# Side-chain replacements in a nanobody against a DNA ligase BRCT domain

The target is the BRCT domain of DNA ligase from Vesicomyosocius okutanii subsp. Calyptogena okutanii.

Target sequence: DKRIVFTGKMNCPRNEMKKHAKLVGIKVSTTISTKIDYLVIGSRVGQKKIQNAEKLGVVVMTEADYLSKITM

Starting nanobody, numbered sequentially rather than by an antibody scheme: EVQLVESGGGLVQPGGSLTLSCAASGSIFGIGNMAWYRQAPGKKRELVAGIFSDGTTVYMDSVKGRFTISRDNAKNSVYLQMNSLRAEDTAVYYCAALYSSSTILYFQYWGQGTLVTVSS

Here is the predicted structure of the unmutated complex.
Amino acid sequence: DKRIVFTGKMNCPRNEMKKHAKLVGIKVSTTISTKIDYLVIGSRVGQKKIQNAEKLGVVVMTEADYLSKITM
Amino acid sequence: EVQLVESGGGLVQPGGSLTLSCAASGSIFGIGNMAWYRQAPGKKRELVAGIFSDGTTVYMDSVKGRFTISRDNAKNSVYLQMNSLRAEDTAVYYCAALYSSSTILYFQYWGQGTLVTVSS
Repeated sequence: DKRIVFTGKMNCPRNEMKKHAKLVGIKVSTTISTKIDYLVIGSRVGQKKIQNAEKLGVVVMTEADYLSKITM
Repeated sequence: EVQLVESGGGLVQPGGSLTLSCAASGSIFGIGNMAWYRQAPGKKRELVAGIFSDGTTVYMDSVKGRFTISRDNAKNSVYLQMNSLRAEDTAVYYCAALYSSSTILYFQYWGQGTLVTVSS
């Protein structure tokens, strides 16, 4: 199973993005850990948080990247 | 490969109803979750409603109470009953599907779309 966390300020309704993730079989979490596969960041996300996620092996992408993928 | 073909689009007055259909063909064994998306002119494609392989449904707030998604696994089809249509429902509607075994971030298969126009 794949797991995803959404963080930061975003333009798209967070609820809509979460419903899409569930439909494609991805679990939504609120906590970044080694169990998380993807971190989707909006604005106002500190570089320290991004770096920590990357150290844990989490794939970081922007809101725009995520939206592009979910409409493919 | 899976092919998805939407049908049922058309012109309808506000307050009217339409039923969209999406038929799946090809290598359809193991198709799991399915969904309807729509794209209005100048807007991003957005989720409308989804149906899980177990029959559970999800709806965006803008359509909840007005639209009903359903599936007929024997016919490998998914339907979208749209009631109380509004001008803002005007869009090209797309059917999407995913294998149950998939672990990717997006729906694997998409139809070419069917146009729904809601106009006085």

All structures and binding outcomes here come from prediction, not measurement.

## Candidate 1: G to L at position 50

With this CDR2 replacement, the binder is predicted to hold the target more loosely. G50 only grazes target L23, and the leucine variant has no reliable pose, perhaps for lack of room. The starting design remains the incumbent.

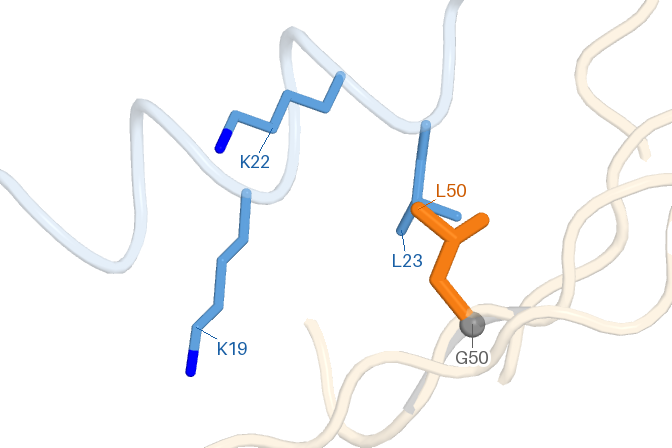
G to L at position 50, overlaid on the earlier pose, with the old residue gray, the new one orange and target K19, K22 and L23 blue. In every panel, a dashed line is a polar contact in that particular model; some don't hold up in repeat predictions, and the text doesn't count them.

## Candidate 2: L to F at position 105

Predicted engagement intensifies greatly, making this CDR3 variant the incumbent. Like leucine, phenylalanine contacts target I26, Y38 and M61 and makes a backbone hydrogen bond to target H20, but it also reaches target Y66, K69 and I70. The ring probably fills this largely hydrophobic patch better, outweighing a lost salt bridge between binder D61 and target K19.

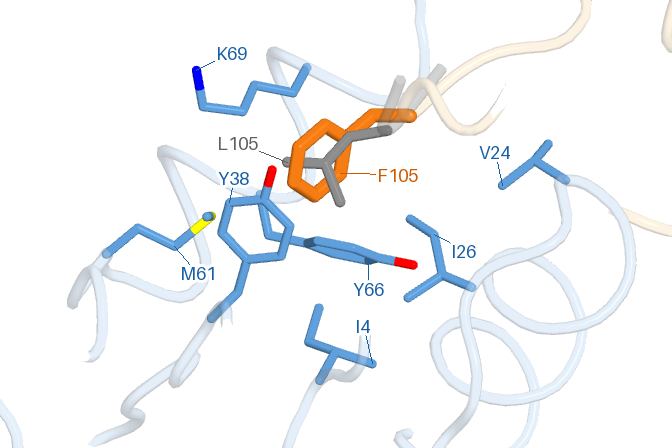
L to F at position 105, among target I4, V24, I26, Y38, M61, Y66 and K69.

## Candidate 3: F to M at position 52

All told, this variant is expected to bind more weakly. F52 in CDR2 rests against target K22 and L23, whereas methionine keeps only K22. A flexible chain may cover this stretch of helix less well than a ring, and F52 stays.

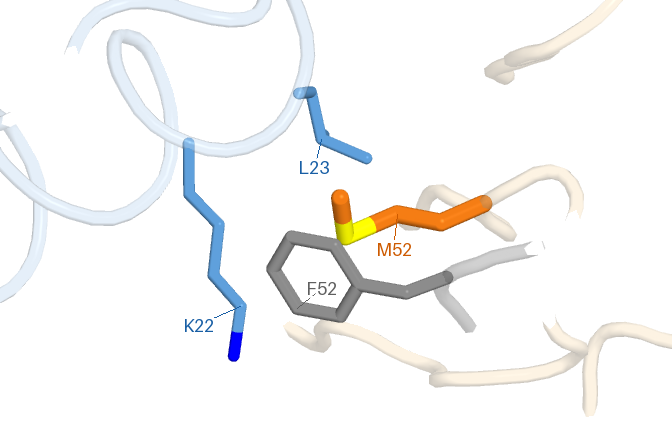
F to M at position 52, beside target K22 and L23.

## Candidate 4: L to W at position 98, Y to F at position 106

With both replacements, modelled binding is far looser, and neither is kept. In the incumbent, L98 meets target V24, and Y106 meets target I70 and M72. The variant cannot be placed reliably. Crowding by tryptophan is plausible, but the two effects cannot be separated.

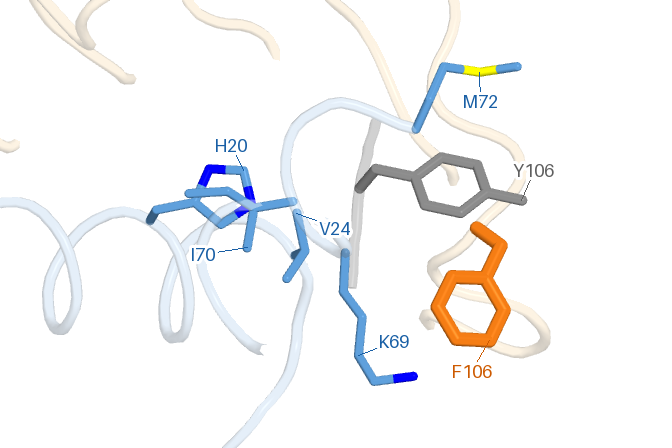
Y to F at position 106, overlaid on the earlier pose near target K69, I70 and M72.

## Candidate 5: S to D at position 102, Y to R at position 106

Predicted engagement remains about steady, so the incumbent stands. S102 only brushes target V24, and aspartate finds no lasting partner. R106 gives up tyrosine's contact with target I70 but keeps M72, lies against K69 and hydrogen-bonds to its backbone, possibly an even trade.

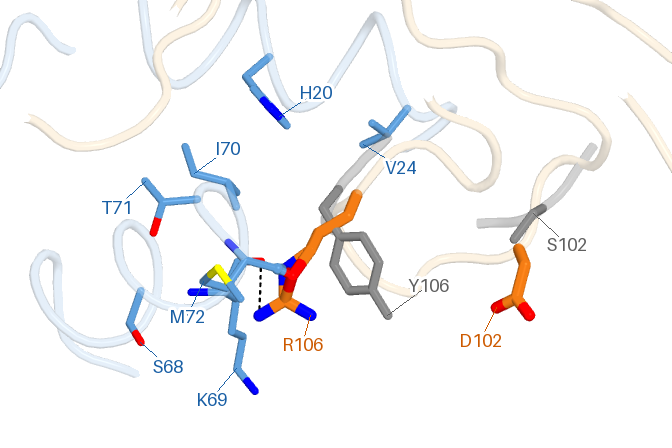
Y to R at position 106 and S to D at position 102, with target V24, K69, I70 and M72.

## Candidate 6: I to E at position 104

This variant is computed to bind more strongly and becomes the incumbent. Both side chains merely skim target V24 and I26, so direct contacts do not explain the gain. Elsewhere, binder Y37 and L47 settle against target H20, while L47 leaves target E16 and K19. Removing a bulky, poorly buried hydrophobic group may help.

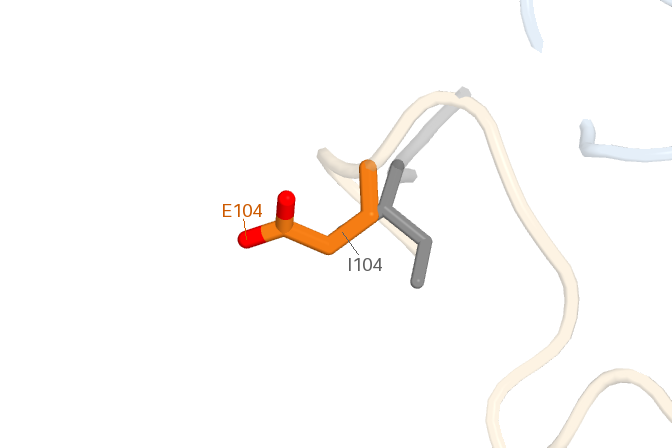
I to E at position 104, with no target residue close enough to draw.

## Candidate 7: Y to D at position 59, Y to L at position 106

With this pair in place, predicted binding is tighter, and both carry forward. Position 59 keeps its hydrogen bond to target K19, which uses the binder's backbone and needs no ring. L106 touches target I70 and M72, where the incumbent's tyrosine reaches only M72. A better aliphatic fit could help, as could negative charge near the lysine, but neither replacement is tested alone.

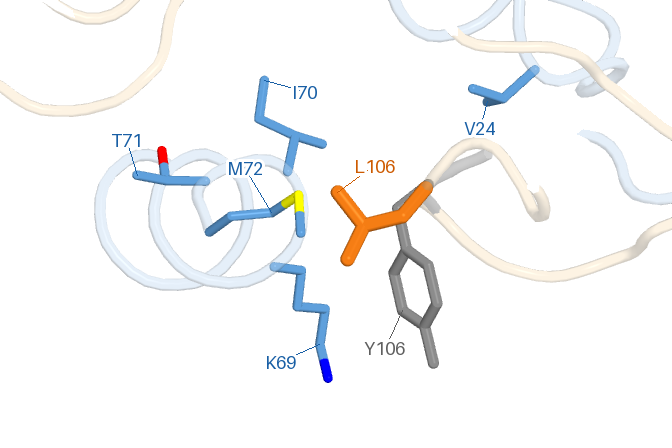
Y to L at position 106, near target V24, K69, I70, T71 and M72.

## Candidate 8: G to I at position 50

Modelled engagement fades sharply, and glycine stays. Its light touch on target L23 gives way to a complex with no dependable pose. As with leucine, a branched side chain probably cannot fit while the helix sits in its usual place.

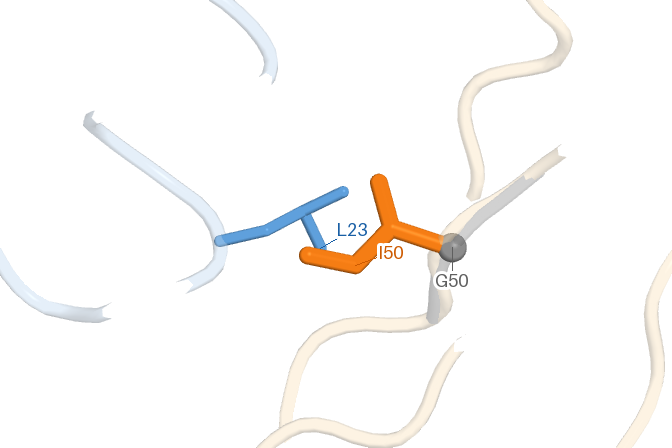
G to I at position 50, overlaid on the earlier pose beside target L23.

## Candidate 9: F to D at position 52, V to Y at position 58

On balance, expected binding is little different, and the incumbent holds. D52 loses most of phenylalanine's contact with target K22 and L23. Meanwhile Y58 spreads across target K19, K22 and L23, where valine meets only L23, and binder N33 gains a hydrogen bond to the backbone of target K22. One ring may be standing in for the other.

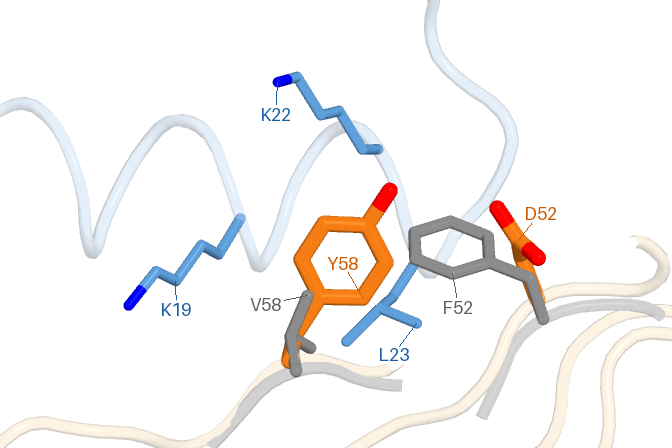
V to Y at position 58 and F to D at position 52, with target K19, K22 and L23.

## Candidate 10: G to R at position 50

With arginine here, the binder is predicted to bind about as before, but in a different pose. Where glycine grazes target L23, R50 forms a salt bridge with target E54. The result therefore does not show that the original interface has room for a large residue, and it is not carried forward.

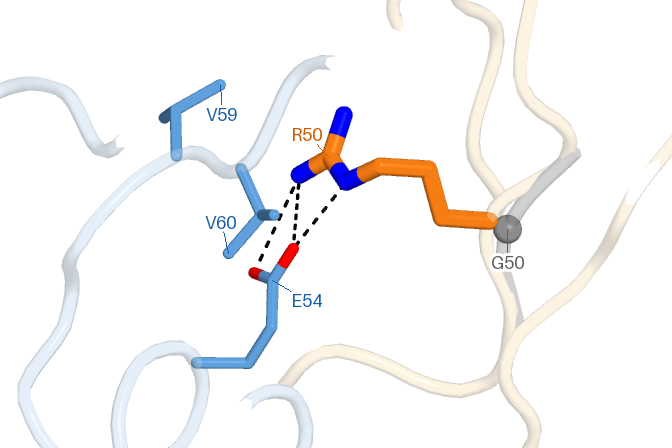
G to R at position 50, with the old binder overlaid on the new pose near target E54, V59 and V60.

## Candidate 11: F to T at position 105

Engagement is predicted to weaken, so F105 stays. The ring spans target I26, Y38, Y66, K69 and I70, while threonine meets only target G25. The pose shifts: binder L106 gains a backbone hydrogen bond with target V24, and binder D59 loses its bond to target K19. A small polar residue seems unable to anchor the loop in the same place.

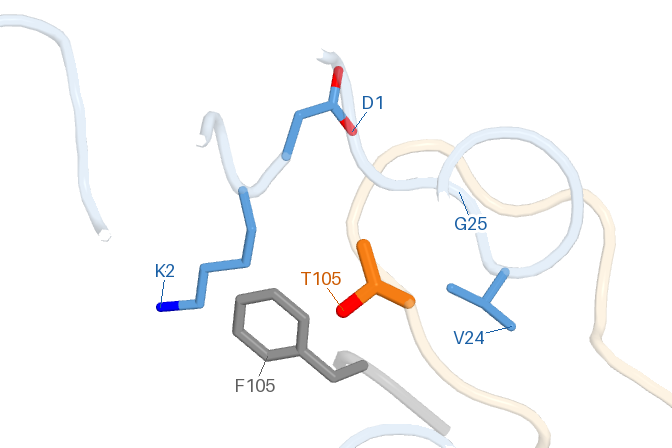
F to T at position 105, with the old binder overlaid on the new pose near target D1, K2, V24 and G25.

## Candidate 12: F to L at position 105

Overall, the return to leucine gives weaker computed binding and is set aside. L105 contacts target I26, M61 and K69 and makes a backbone hydrogen bond to target H20, but misses the ring's partners Y38, Y66 and I70. Hydrophobicity alone apparently cannot match phenylalanine's reach.

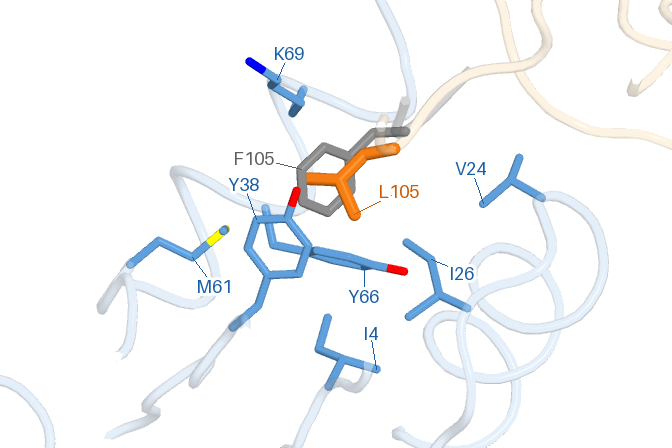
F to L at position 105, among target I26, Y38, M61, Y66 and K69.

## Candidate 13: L to Y at position 98, F to W at position 105

Once both are introduced, predicted binding is far looser, leaving the incumbent in place. Y98 still meets target V24. W105 keeps most of phenylalanine's partners, trading target I70 for K2, and binder L106 loses target M72. These modest changes do not readily explain so large a drop, though excess bulk at either position could contribute.

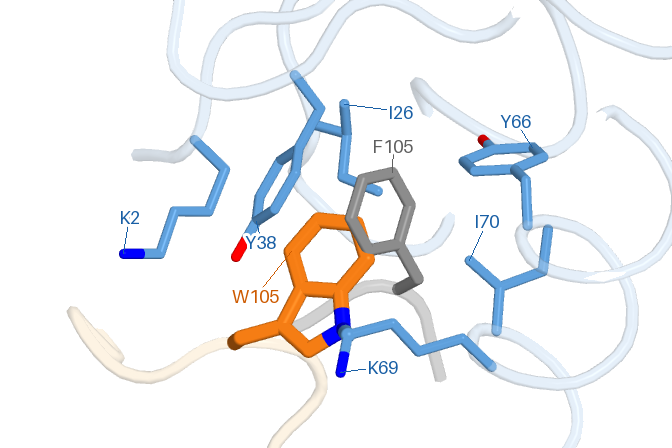
F to W at position 105, with the old binder overlaid on the new pose near target K2, I26, Y38, Y66, K69 and I70.

## Candidate 14: F to S at position 52, F to D at position 105

Computed engagement falls steeply, with no trustworthy pose, and the pair is dropped. It removes one ring from target K22 and L23 and another from the patch around target I26 and Y38. Burying aspartate there would probably be costly, but its share of the loss is unknown.

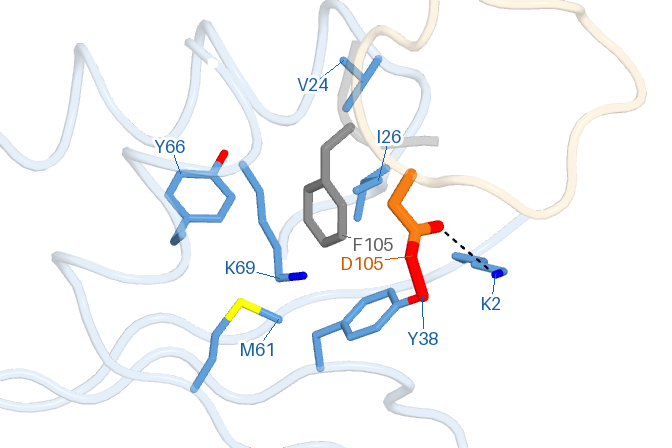
F to D at position 105, with target I26, Y38, M61, Y66 and K69.

## Candidate 15: F to A at position 105

The alanine variant is expected to bind more weakly and is not kept. A105 reaches just target K2 and I26, losing Y38, Y66, K69 and I70. Binder V58 and L106 also lose target L23 and M72, respectively, suggesting that the ring steadies the wider interface.

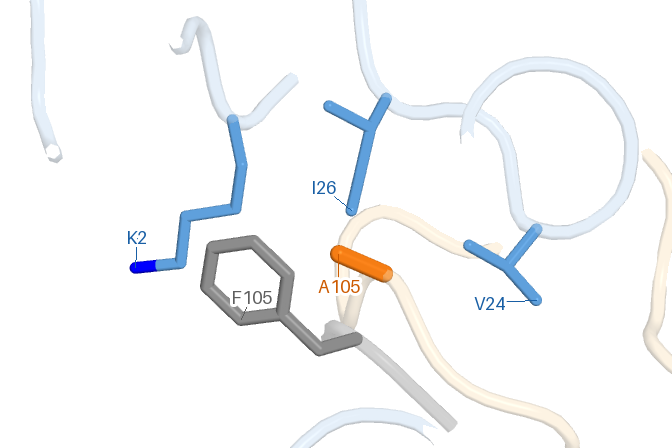
F to A at position 105, with the old binder overlaid on the new pose near target K2, V24 and I26.

## Candidate 16: E to A at position 104

With this replacement, modelled binding is much as before, and E104 stays. Alanine, like glutamate, hardly meets target V24 and I26. The earlier gain here thus probably owes more to losing isoleucine than to adding charge.

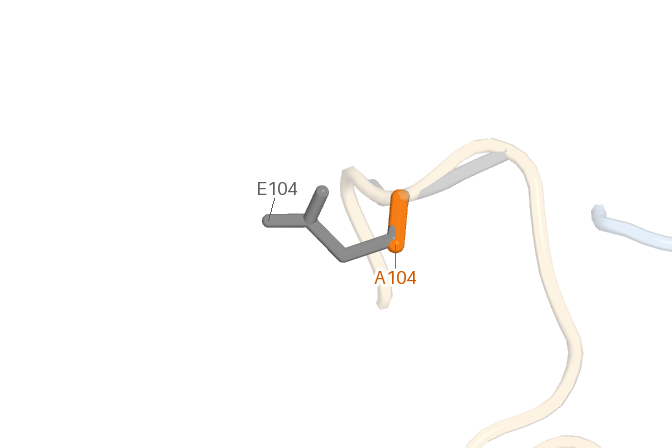
E to A at position 104, with no target residue close enough to draw.

## The overall best design

The best design is candidate 7, predicted to bind far more strongly than the start, with a confidently modelled interface. It carries Y to D at position 59, I to E at position 104, L to F at position 105 and Y to L at position 106.

Final sequence: EVQLVESGGGLVQPGGSLTLSCAASGSIFGIGNMAWYRQAPGKKRELVAGIFSDGTTVDMDSVKGRFTISRDNAKNSVYLQMNSLRAEDTAVYYCAALYSSSTEFLFQYWGQGTLVTVSS

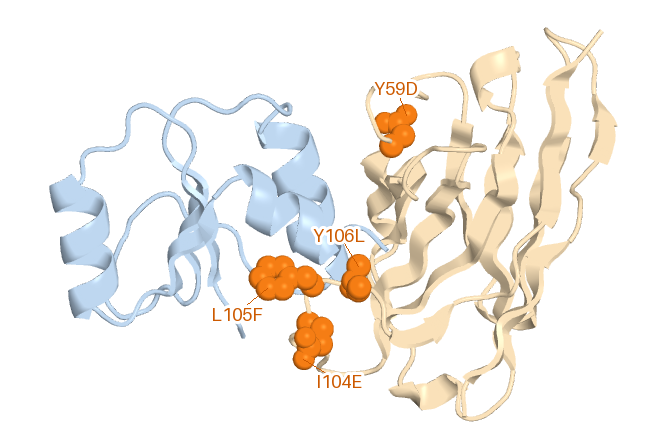
The final complex, with the target pale blue, the binder pale orange and side chains that differ from the start as orange spheres.

## What this target wants from a binder

Above all, the predictions favor phenylalanine at binder position 105, against target I26, Y38, Y66, K69 and I70. Leucine, threonine and alanine each fare worse. Nearby, position 104 does better with glutamate or alanine than with isoleucine, and leucine at 106 suits target I70 and M72, although its benefit is seen only together with D59.

Along the target helix from K19 to L23, the models favor aromatic cover from binder F52, or possibly tyrosine at 58 instead. The best design also retains hydrogen bonds from binder N33 to the backbone of target L23, from binder Y37 to target H20, and from the backbone of binder D59 to target K19. Binder L98 and F107 supply hydrophobic contact with target V24.

The predictions argue for keeping glycine at 50, since the larger residues tried either weaken modelled binding or change the pose. They also discourage large aromatics at 98 and tryptophan or aspartate at 105, though that evidence comes only from paired replacements.